# An antibody Fv against a YgdI/YgdR family lipoprotein

The most distinctive residue of the site was a target arginine, on a strand where both antibody chains met it: a glutamine and a tyrosine lay against it while a glutamate paired with its charge. Nearby were a leucine, a tyrosine and several acidic side chains. The target was a YgdI/YgdR family lipoprotein from Zooshikellaceae.

Target sequence: MKQLFLVFSVAALLAGCSSPQVIKMKDGSTINTPDEVYFNEDTGFWEYEDTTGRLRTVNKDEIVTIDDL

Starting Fv: VH: QVQLVQSGAEVKKPGASVKVSCKGSGYNFANSIIHWVRQAPGQRLEWIGEIIVRYGSTKYNQKFKGRVTLTVDISASTAYMELSSLRSEDTAVYYCARQGLDGDDYDDEIWGQGTLVTVSS VL: DVVMTQSPLSLPVTPGEPASISCRSSQSLLDEYGENVVNWYLQKPGQSPQLLIYGTSNRESGVPDRFSGSGSGTDFTLKISRVEAEDVGVYYCMQRLGGPPTFGQGTKVEIK

Predicted starting complex, target first:
């Protein structure tokens, strides 16, 4: 697990591939994103492309953490 | 009216580059993911890459990495795909497609009309 | 890359009759939340592709309810309950879970 995560991190830096993340929500649910989440400074919402190819938002006030996978 | 309008057909020599434009209207262009897909004659659709407009974040099919560049001009509501080092196998119709932000006034997936690029040896 | 294999590649139909198109993936398309990520597109003659079904079974806005999608894992199906003349064209399945999105070969539906 740790070795796979380390290899993935290096590959992402070299190839510019995916950067999967996990969003942990205050209600205990999680969102696994296939790539980076972005902060929209104009709206105050986090944005990401989900696995269906749709652009989604999450209110910053509903988030506990955003971590790399 | 929501639409994507692409630039016109191109004829190129092997080794040249082509830049296809895709102008959007009728929706919030910044709240978009623009995909690029091609279809060679008689072949299946092939995904080239995508760009998340607001952030300029790109993903490319590794098959085209090093030869394709996706860019946007938000003030012109236009996306661009540039493909370099053209080969005869790159002859295809090139499409742009837009997916919007979920919950926006218009979030459906829409496609441009296609741009024929012919690479003749 | 995930290979998507469609069957049949040619499907002559009679209007009013049902039609069924299958798509098999080279690996499971079930994500870690138990959701399958397969889209279906129709490319009518002389037109751009249009999205019909996303996420295996969800109809895009404006798509008639005679179109339905189903499947799980590696086997996916698009059904048309009653084919109409306007339904002719090439149907493609597409996956977004593994590697770059990839499309099937297409199934040409035509009136016989």
């Amino acid at each position: 697990m740790k070795q796979l995560f380390l290899v993935f991190s290096v590959a992402a830096l070299l190839a510019g591939c995916s950067s999967p993340q996990v969003i942990k929500m205050k209600d205990g649910s999680t969102i696994n994103t296939p790539d980076e989440v972005y902060f929209n400074e104009d709206t105050g919402f986090w944005e990401y492309e989900d696995t269906t190819g749709r652009l989604r938002t999450v209110n910053k006030d509903e988030i506990v953490t955003i971590d790399d996978l | 009216q929501v639409q994507l309008v692409q630039s016109g057909a191109e004829v190129k020599k092997p080794g040249a580059s082509v830049k296809v434009s895709c102008k959007g209207s009728g929706y919030n262009f910044a709240n978009s993911i623009i995909h690029w897909v091609r279809q060679a004659p008689g072949q299946r659709l092939e995904w080239i890459g995508e760009i998340i407009v607001r952030y300029g974040s790109t993903k490319y099919n590794q098959k085209f990495k090093g030869r394709v560049t996706l860019t946007v001009d938000i003030s012109a509501s236009t996306a661009y795909m540039e493909l370099s080092s053209l080969r005869s196998e790159d002859t295809a119709v090139y499409y742009c497609a837009r997916q919007g932000l979920d919950g926006d006034d218009y979030d459906d997936e829409i496609w441009g009309q296609g741009t024929l690029v012919t690479v003749s040896s | 890359d995930v290979v998507m294999t469609q069957s049949p590649l040619s499907l002559p139909v009679t209007p009013g009759e049902p039609a069924s198109i299958s798509c098999r993936s080279s690996q499971s398309l079930l994500d870690e939340y138990g959701e399958n990520v397969v889209n279906w597109y129709l490319q009518k003659p002389g037109q751009s592709p249009q999205l019909l079904i996303y996420g295996t079974s969800n109809r895009e806005s404006g798509v008639p309810d005679r179109f339905s999608g189903s499947g799980s894992g590696t086997d996916f199906t698009l059904k048309i309950s009653r084919v109409e003349a306007e339904d002719v064209g090439v149907y493609y399945c597409m996956q977004r879970l593994g590697g770059p999105p990839t499309f099937g070969q297409g199934t040409k539906v035509e009136i016989k």

All structures and outcomes here were computed rather than measured, and real binding may differ. HC and LC mark the binder's heavy and light chains, each numbered sequentially rather than by an antibody scheme. Each design was made from, and compared with, the running best, initially the starting Fv.

## Design 1: HC Y55T + LC Y33F

HC Y55T + LC Y33F was predicted to impair binding severely. HC Y55 had rested against target Y38 and hydrogen-bonded to target E47, while LC Y33 had hydrogen-bonded to target N32. The variant could not be placed reliably. Losing the ring at one position or the hydroxyl at the other could have been responsible.

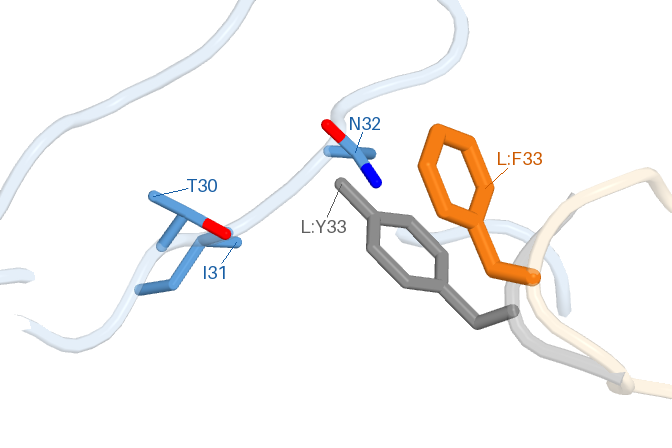
LC Y33F is shown with the old side chain in gray, the new one in orange, and target T30, I31 and N32 in blue. Each close-up shows one of several predicted models, with close polar atoms joined by dashes; only those that persist from model to model count as bonds in the text.

## Design 2: HC I33F + LC Y54F

The pair HC I33F + LC Y54F was computed to be strongly unfavorable. HC I33 had fitted against target E49 and L55, and the framework residue LC Y54 against target R54. No trustworthy complex emerged. A rigid ring may have crowded the isoleucine's space, although the substitutions were not tested separately.

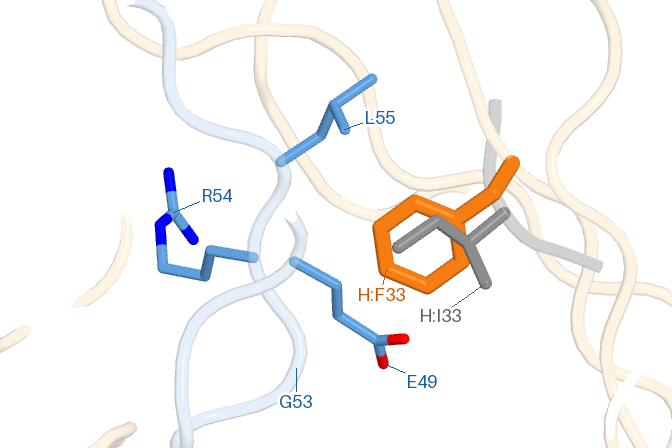
HC I33F is shown beside target E49, G53, R54 and L55.

## Design 3: LC V37W + LC R96K

LC V37W + LC R96K was predicted to impair binding. The tryptophan extended valine's contact with target T51 to T52 and hydrogen-bonded to T51. The lysine bonded to the backbone of target T52 but lacked arginine's salt bridge to target E49, and HC Y55 lost its packing against target E47. The new contacts apparently did not repay those losses.

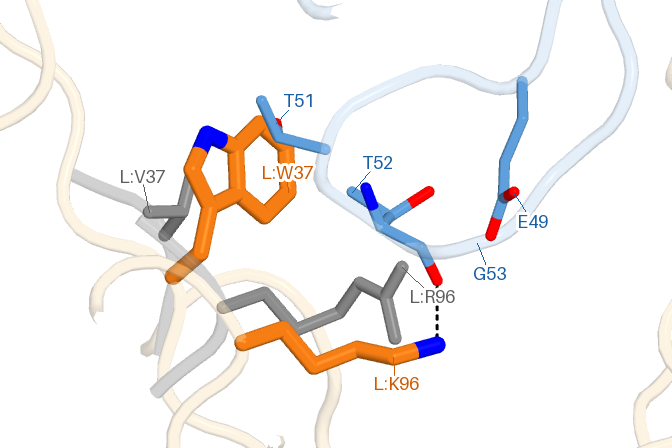
LC V37W + LC R96K is shown with target E49, T51, T52 and G53.

## Design 4: HC S32Y + HC E50H + LC Y33H

Together, HC S32Y + HC E50H + LC Y33H was computed to be highly unfavorable. HC S32 had grazed target L55, HC E50 had sat near the like charge of target E49, and LC Y33 had bonded to target N32. Removing a repulsion could help in principle, but without a dependable structure the source of the damage remained unclear.

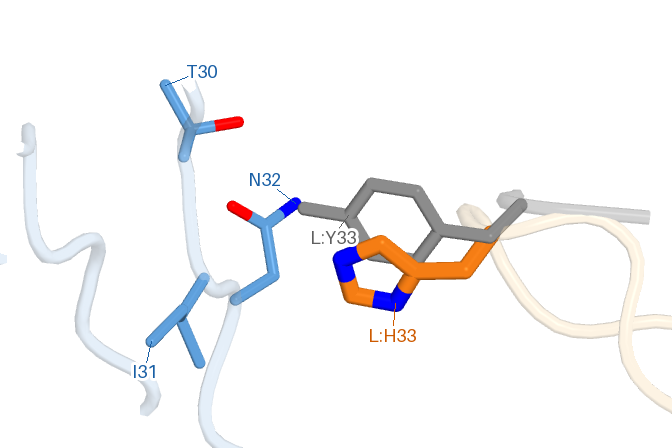
LC Y33H is laid onto the earlier design's pose near target T30, I31 and N32.

## Design 5: LC E32N + LC Y33N + LC Y54K

LC E32N + LC Y33N + LC Y54K left predicted binding about unchanged. Both asparagines hydrogen-bonded with target N32, as their predecessors had. LC K54 still lay against target R54, now with a like charge, while HC G100 gained a backbone hydrogen bond to target L55. Gains and costs may have cancelled, and the substitutions were not kept.

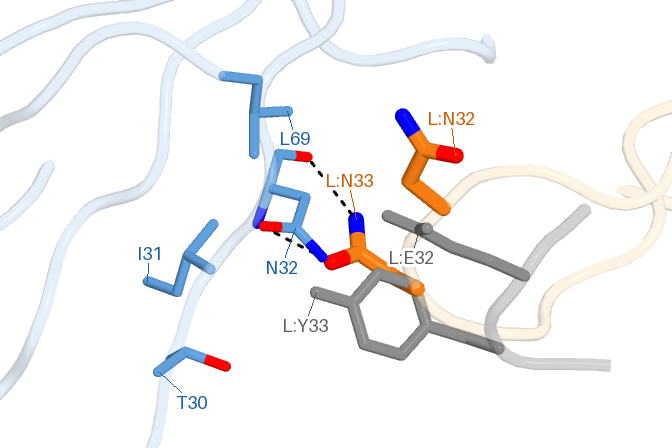
LC E32N + LC Y33N appears with target T30, I31, N32 and L69.

## Design 6: HC G100W

On its own, HC G100W was predicted to impair binding. This CDR-H3 glycine had only brushed target L55, and the variant's placement was uncertain, so contacts did not explain the result. Glycine permits tight turns and close backbone approaches, which tryptophan may have hindered.

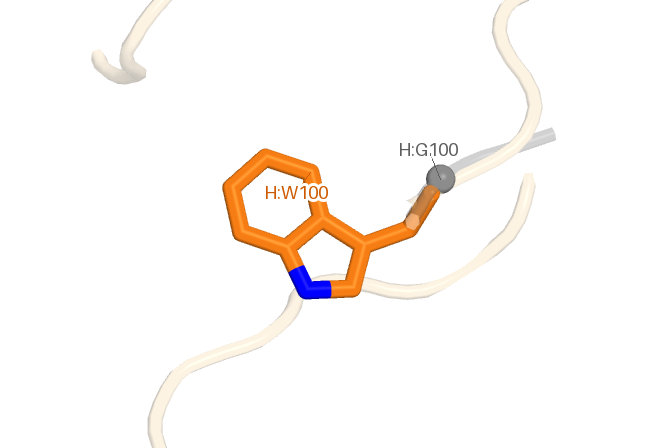
HC G100W is shown with no target residue close enough to be drawn.

## Design 7: HC Y55F + HC S57V + HC Q99V

HC Y55F + HC S57V + HC Q99V was computed to be neutral and was not adopted. HC F55 gave up the hydrogen bond to target E47 but lay across target Y38, F39, N40 and E47. HC V57 touched target Y38 without serine's hydrogen bond, and HC V99 stayed against target R54. Both hydroxyls seemed dispensable in this combination.

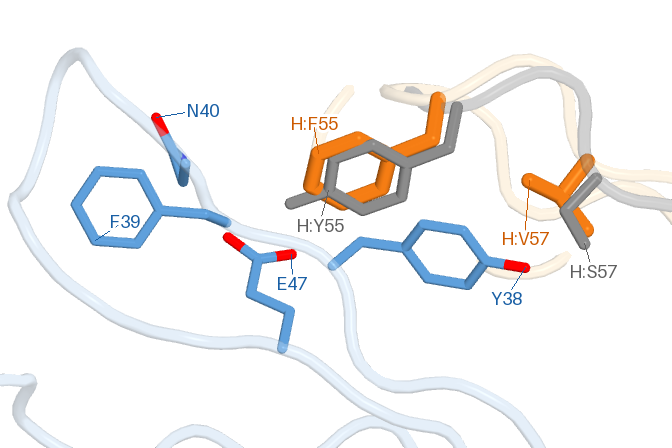
HC Y55F + HC S57V is shown beside target Y38, F39, N40 and E47.

## Design 8: HC S57F + LC Y33L + LC Y54E

The combination HC S57F + LC Y33L + LC Y54E was predicted to impair binding greatly. Hydrophobic side chains replaced the hydrogen-bond partners of target Y38 and N32, and an acid replaced the ring against target R54. No credible binding arrangement was found, so any benefit from that opposite charge went unseen and no single substitution could be blamed.

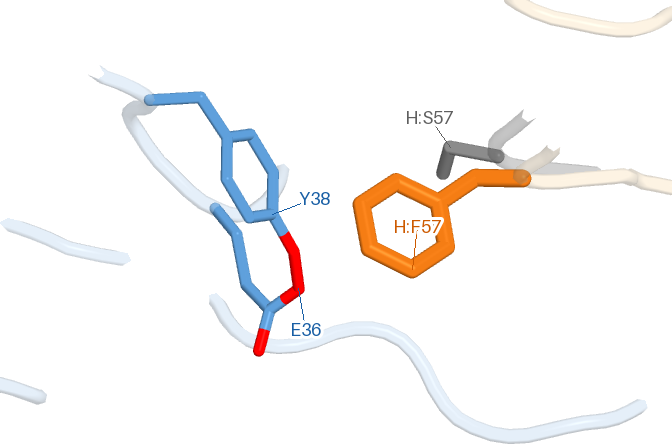
HC S57F appears near target E36 and Y38.

## Design 9: HC S32V + HC S57L

HC S32V + HC S57L was computed to be very unfavorable. HC S32 had made glancing contact with target L55, and HC S57 had bonded to target Y38. The new contacts could not be established. Leucine may have been a poor fit beside that tyrosine and its acidic neighbors, or valine may have disturbed CDR-H1.

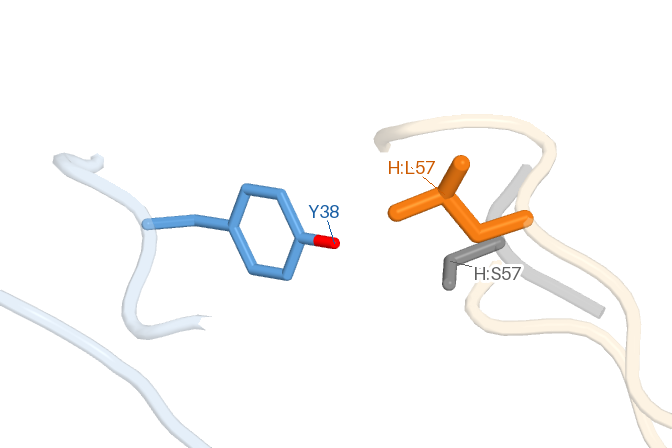
HC S57L is shown next to target Y38.

## Design 10: HC I52L + HC Y55F + LC Y54N

Predicted binding hardly changed with HC I52L + HC Y55F + LC Y54N, and the starting Fv remained the running best. HC L52 settled against target Y38, which isoleucine had only skimmed, and HC F55 again spread over target Y38, F39, N40 and E47. LC N54 largely withdrew from target R54, suggesting that the framework ring was not essential.

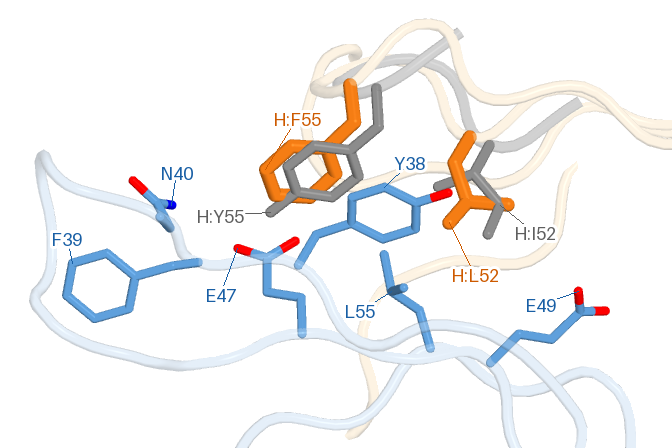
HC I52L + HC Y55F is shown with target Y38, F39, N40, E47, E49 and L55.

## Design 11: HC I52F

HC I52F was computed to be roughly neutral. Where isoleucine had made marginal contact, the ring pressed on target Y38, E47 and L55. The binder shifted, however, and packing was lost between HC Y55 and target E47 and between HC L101 and target R56. Filling one space apparently loosened others, and the substitution was set aside.

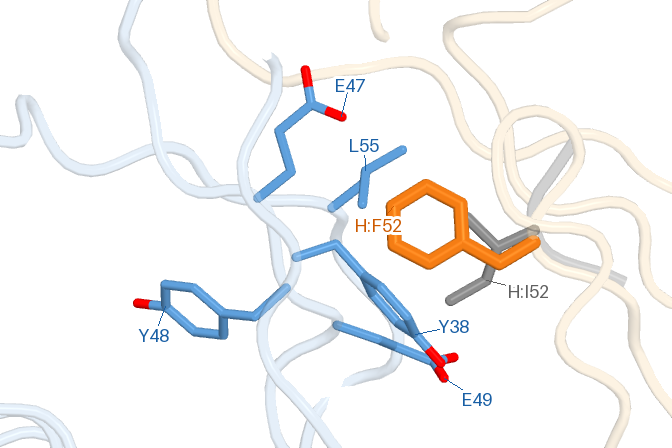
HC I52F appears among target Y38, E47, Y48, E49 and L55.

## Design 12: HC S57R

HC S57R was predicted to improve binding. Arginine stayed against target Y38 and exchanged serine's hydrogen bond for salt bridges to target D35 and E49, while HC K59 lost its own bridge to E49. A long, flexible side chain with a positive tip probably suited an aromatic ring flanked by acids. This design became the running best.

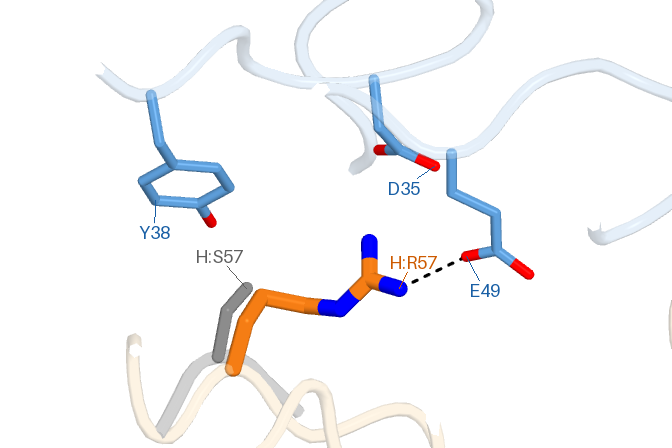
HC S57R is shown with target D35, Y38 and E49.

## Design 13: HC R54I

The single substitution HC R54I was computed to be strongly unfavorable. In the running best, HC R54 had simply leaned on target N40, although in the starting Fv it had also formed salt bridges with target D42 and E47. The variant had no reliable placement. A branched hydrocarbon plausibly matched this acidic, polar patch poorly.

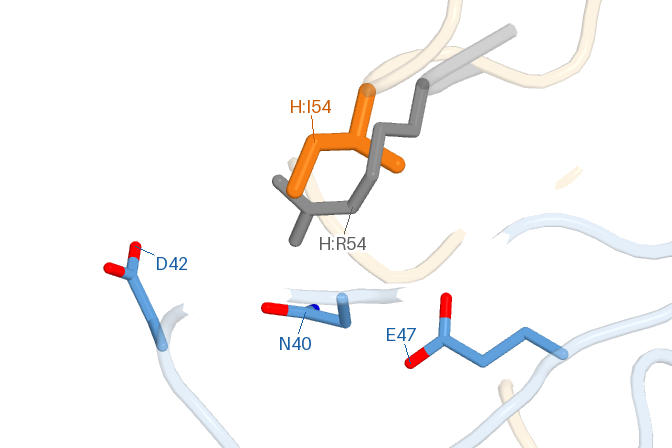
HC R54I is shown near target N40, D42 and E47.

## Design 14: HC H35V + HC Y55S

HC H35V + HC Y55S was predicted to impair binding sharply. HC H35 had scarcely reached target E49 and G53, whereas HC Y55 had engaged target Y38 and E47. No convincing complex resulted. Together with the threonine and phenylalanine variants, this pointed to a need for the ring at HC 55, though none of those substitutions was made alone.

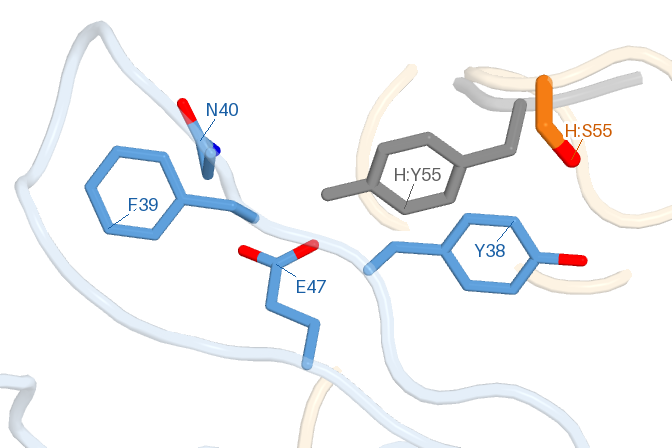
HC Y55S is laid onto the earlier design's pose beside target Y38, F39, N40 and E47.

## Design 15: HC I33L + HC D102E

The pair HC I33L + HC D102E was computed to be favorable. HC L33 retained contact with target E49 and L55 and added G53. HC E102 preserved the backbone hydrogen bond to target L55 and the salt bridge to target R56, and, being longer, also bonded to the backbone of target T57.

Elsewhere, LC N39 gained a hydrogen bond to the backbone of target T52, while LC Y33 lost one to target N32. Either substitution may have refined the fit, and both joined HC S57R in the running best.

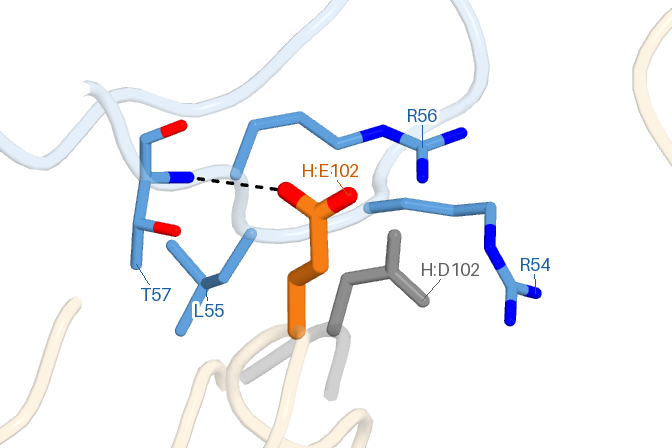
HC D102E is shown along target R54, L55, R56 and T57.

## Design 16: HC D107Y + LC G34F + LC E60D

HC D107Y + LC G34F + LC E60D was predicted to improve binding. LC G34 had made no lasting contact, but phenylalanine covered target N32, T33, P34, T51 and L69. HC Y107 lay against target R54, which aspartate had hardly reached, and LC D60 maintained the salt bridge to that arginine. The added aromatic surface was a likely cause, though the contributions could not be separated. All three substitutions were carried forward.

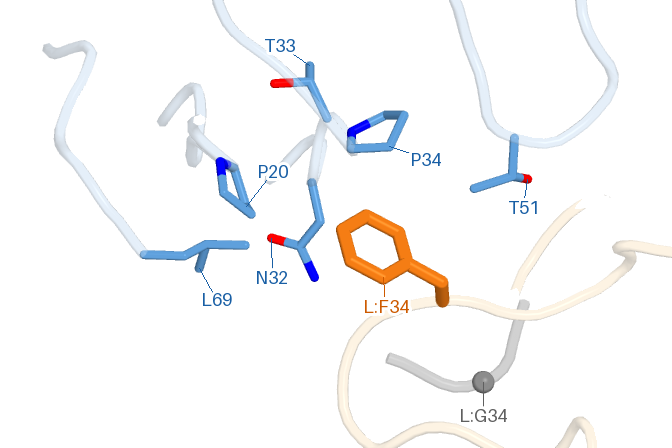
LC G34F is shown, with the old binder laid onto the new pose, among target P20, N32, T33, P34, T51 and L69.

## Design 17: HC R54K

With HC R54K, predicted binding stayed about the same. Lysine replaced arginine's contact with target N40 by a salt bridge to target E47. Set beside the isoleucine result, this suggested that positive charge mattered more than arginine's exact shape. The running best kept its arginine.

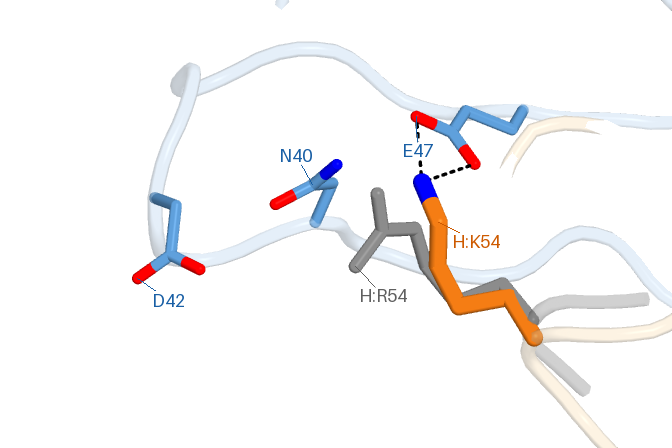
HC R54K appears with target N40, D42 and E47.

## Design 18: HC I52N + HC G100Y + HC Y107W

HC I52N + HC G100Y + HC Y107W was computed to be unfavorable. HC N52 lost isoleucine's close fit to target L55, and HC Y100 engaged that leucine no more than glycine had. HC W107 stayed on target R54, added a backbone hydrogen bond and reached target R56, while the salt bridge to target E49 passed from HC R57 to HC K59. Poorer packing, or bulk at HC 100 again, may have outweighed the gains.

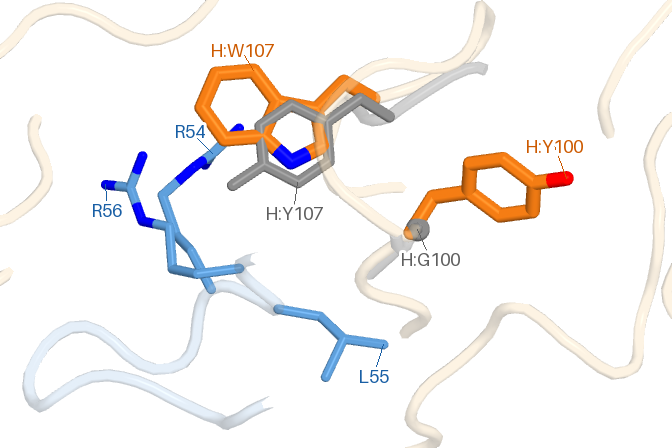
HC G100Y + HC Y107W is shown, with the old binder laid onto the new pose, near target R54, L55 and R56.

## The final design

Design 16 was the best overall, carrying HC I33L + HC S57R + HC D102E + HC D107Y + LC G34F + LC E60D. It was predicted to bind far better than the starting Fv, and its interface was modelled with confidence.

Final Fv: VH: QVQLVQSGAEVKKPGASVKVSCKGSGYNFANSLIHWVRQAPGQRLEWIGEIIVRYGRTKYNQKFKGRVTLTVDISASTAYMELSSLRSEDTAVYYCARQGLEGDDYYDEIWGQGTLVTVSS VL: DVVMTQSPLSLPVTPGEPASISCRSSQSLLDEYFENVVNWYLQKPGQSPQLLIYGTSNRDSGVPDRFSGSGSGTDFTLKISRVEAEDVGVYYCMQRLGGPPTFGQGTKVEIK

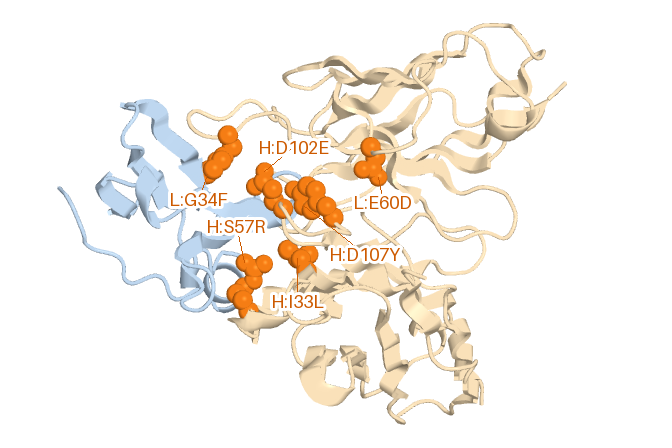
The whole final complex is shown with the target in pale blue, the binder in pale orange, and side chains that differ from the start as orange spheres.

## What this target wanted from a binder

The predictions favored positive side chains facing the target's acids: HC R57 and HC K59 at target D35, HC R57 and LC R96 at target E49, and arginine or lysine at HC 54. Beside them, they favored an aromatic ring at HC 55 against target Y38, with or without a hydroxyl.

Along the strand bearing target R54, the preferred design held that arginine with HC Q99, HC Y107 and LC Y54 and paired it with an acid at LC 60. Aliphatic HC L33, HC I52 and HC L101 surrounded target L55, while HC E102 bonded to the strand's backbone and paired with target R56. In CDR-L1, LC F34 covered the patch around target P34.

The clearest things to avoid, each predicted to impair binding on its own, were isoleucine at HC 54 and tryptophan in place of HC G100. Combined substitutions argued less directly against small polar residues at HC 55, large hydrophobic ones at HC 57, phenylalanine at HC 33, larger residues at HC 32 and loss of the LC R96 salt bridge. LC Y33 also called for care, since only its asparagine replacement appeared in a design that maintained predicted binding.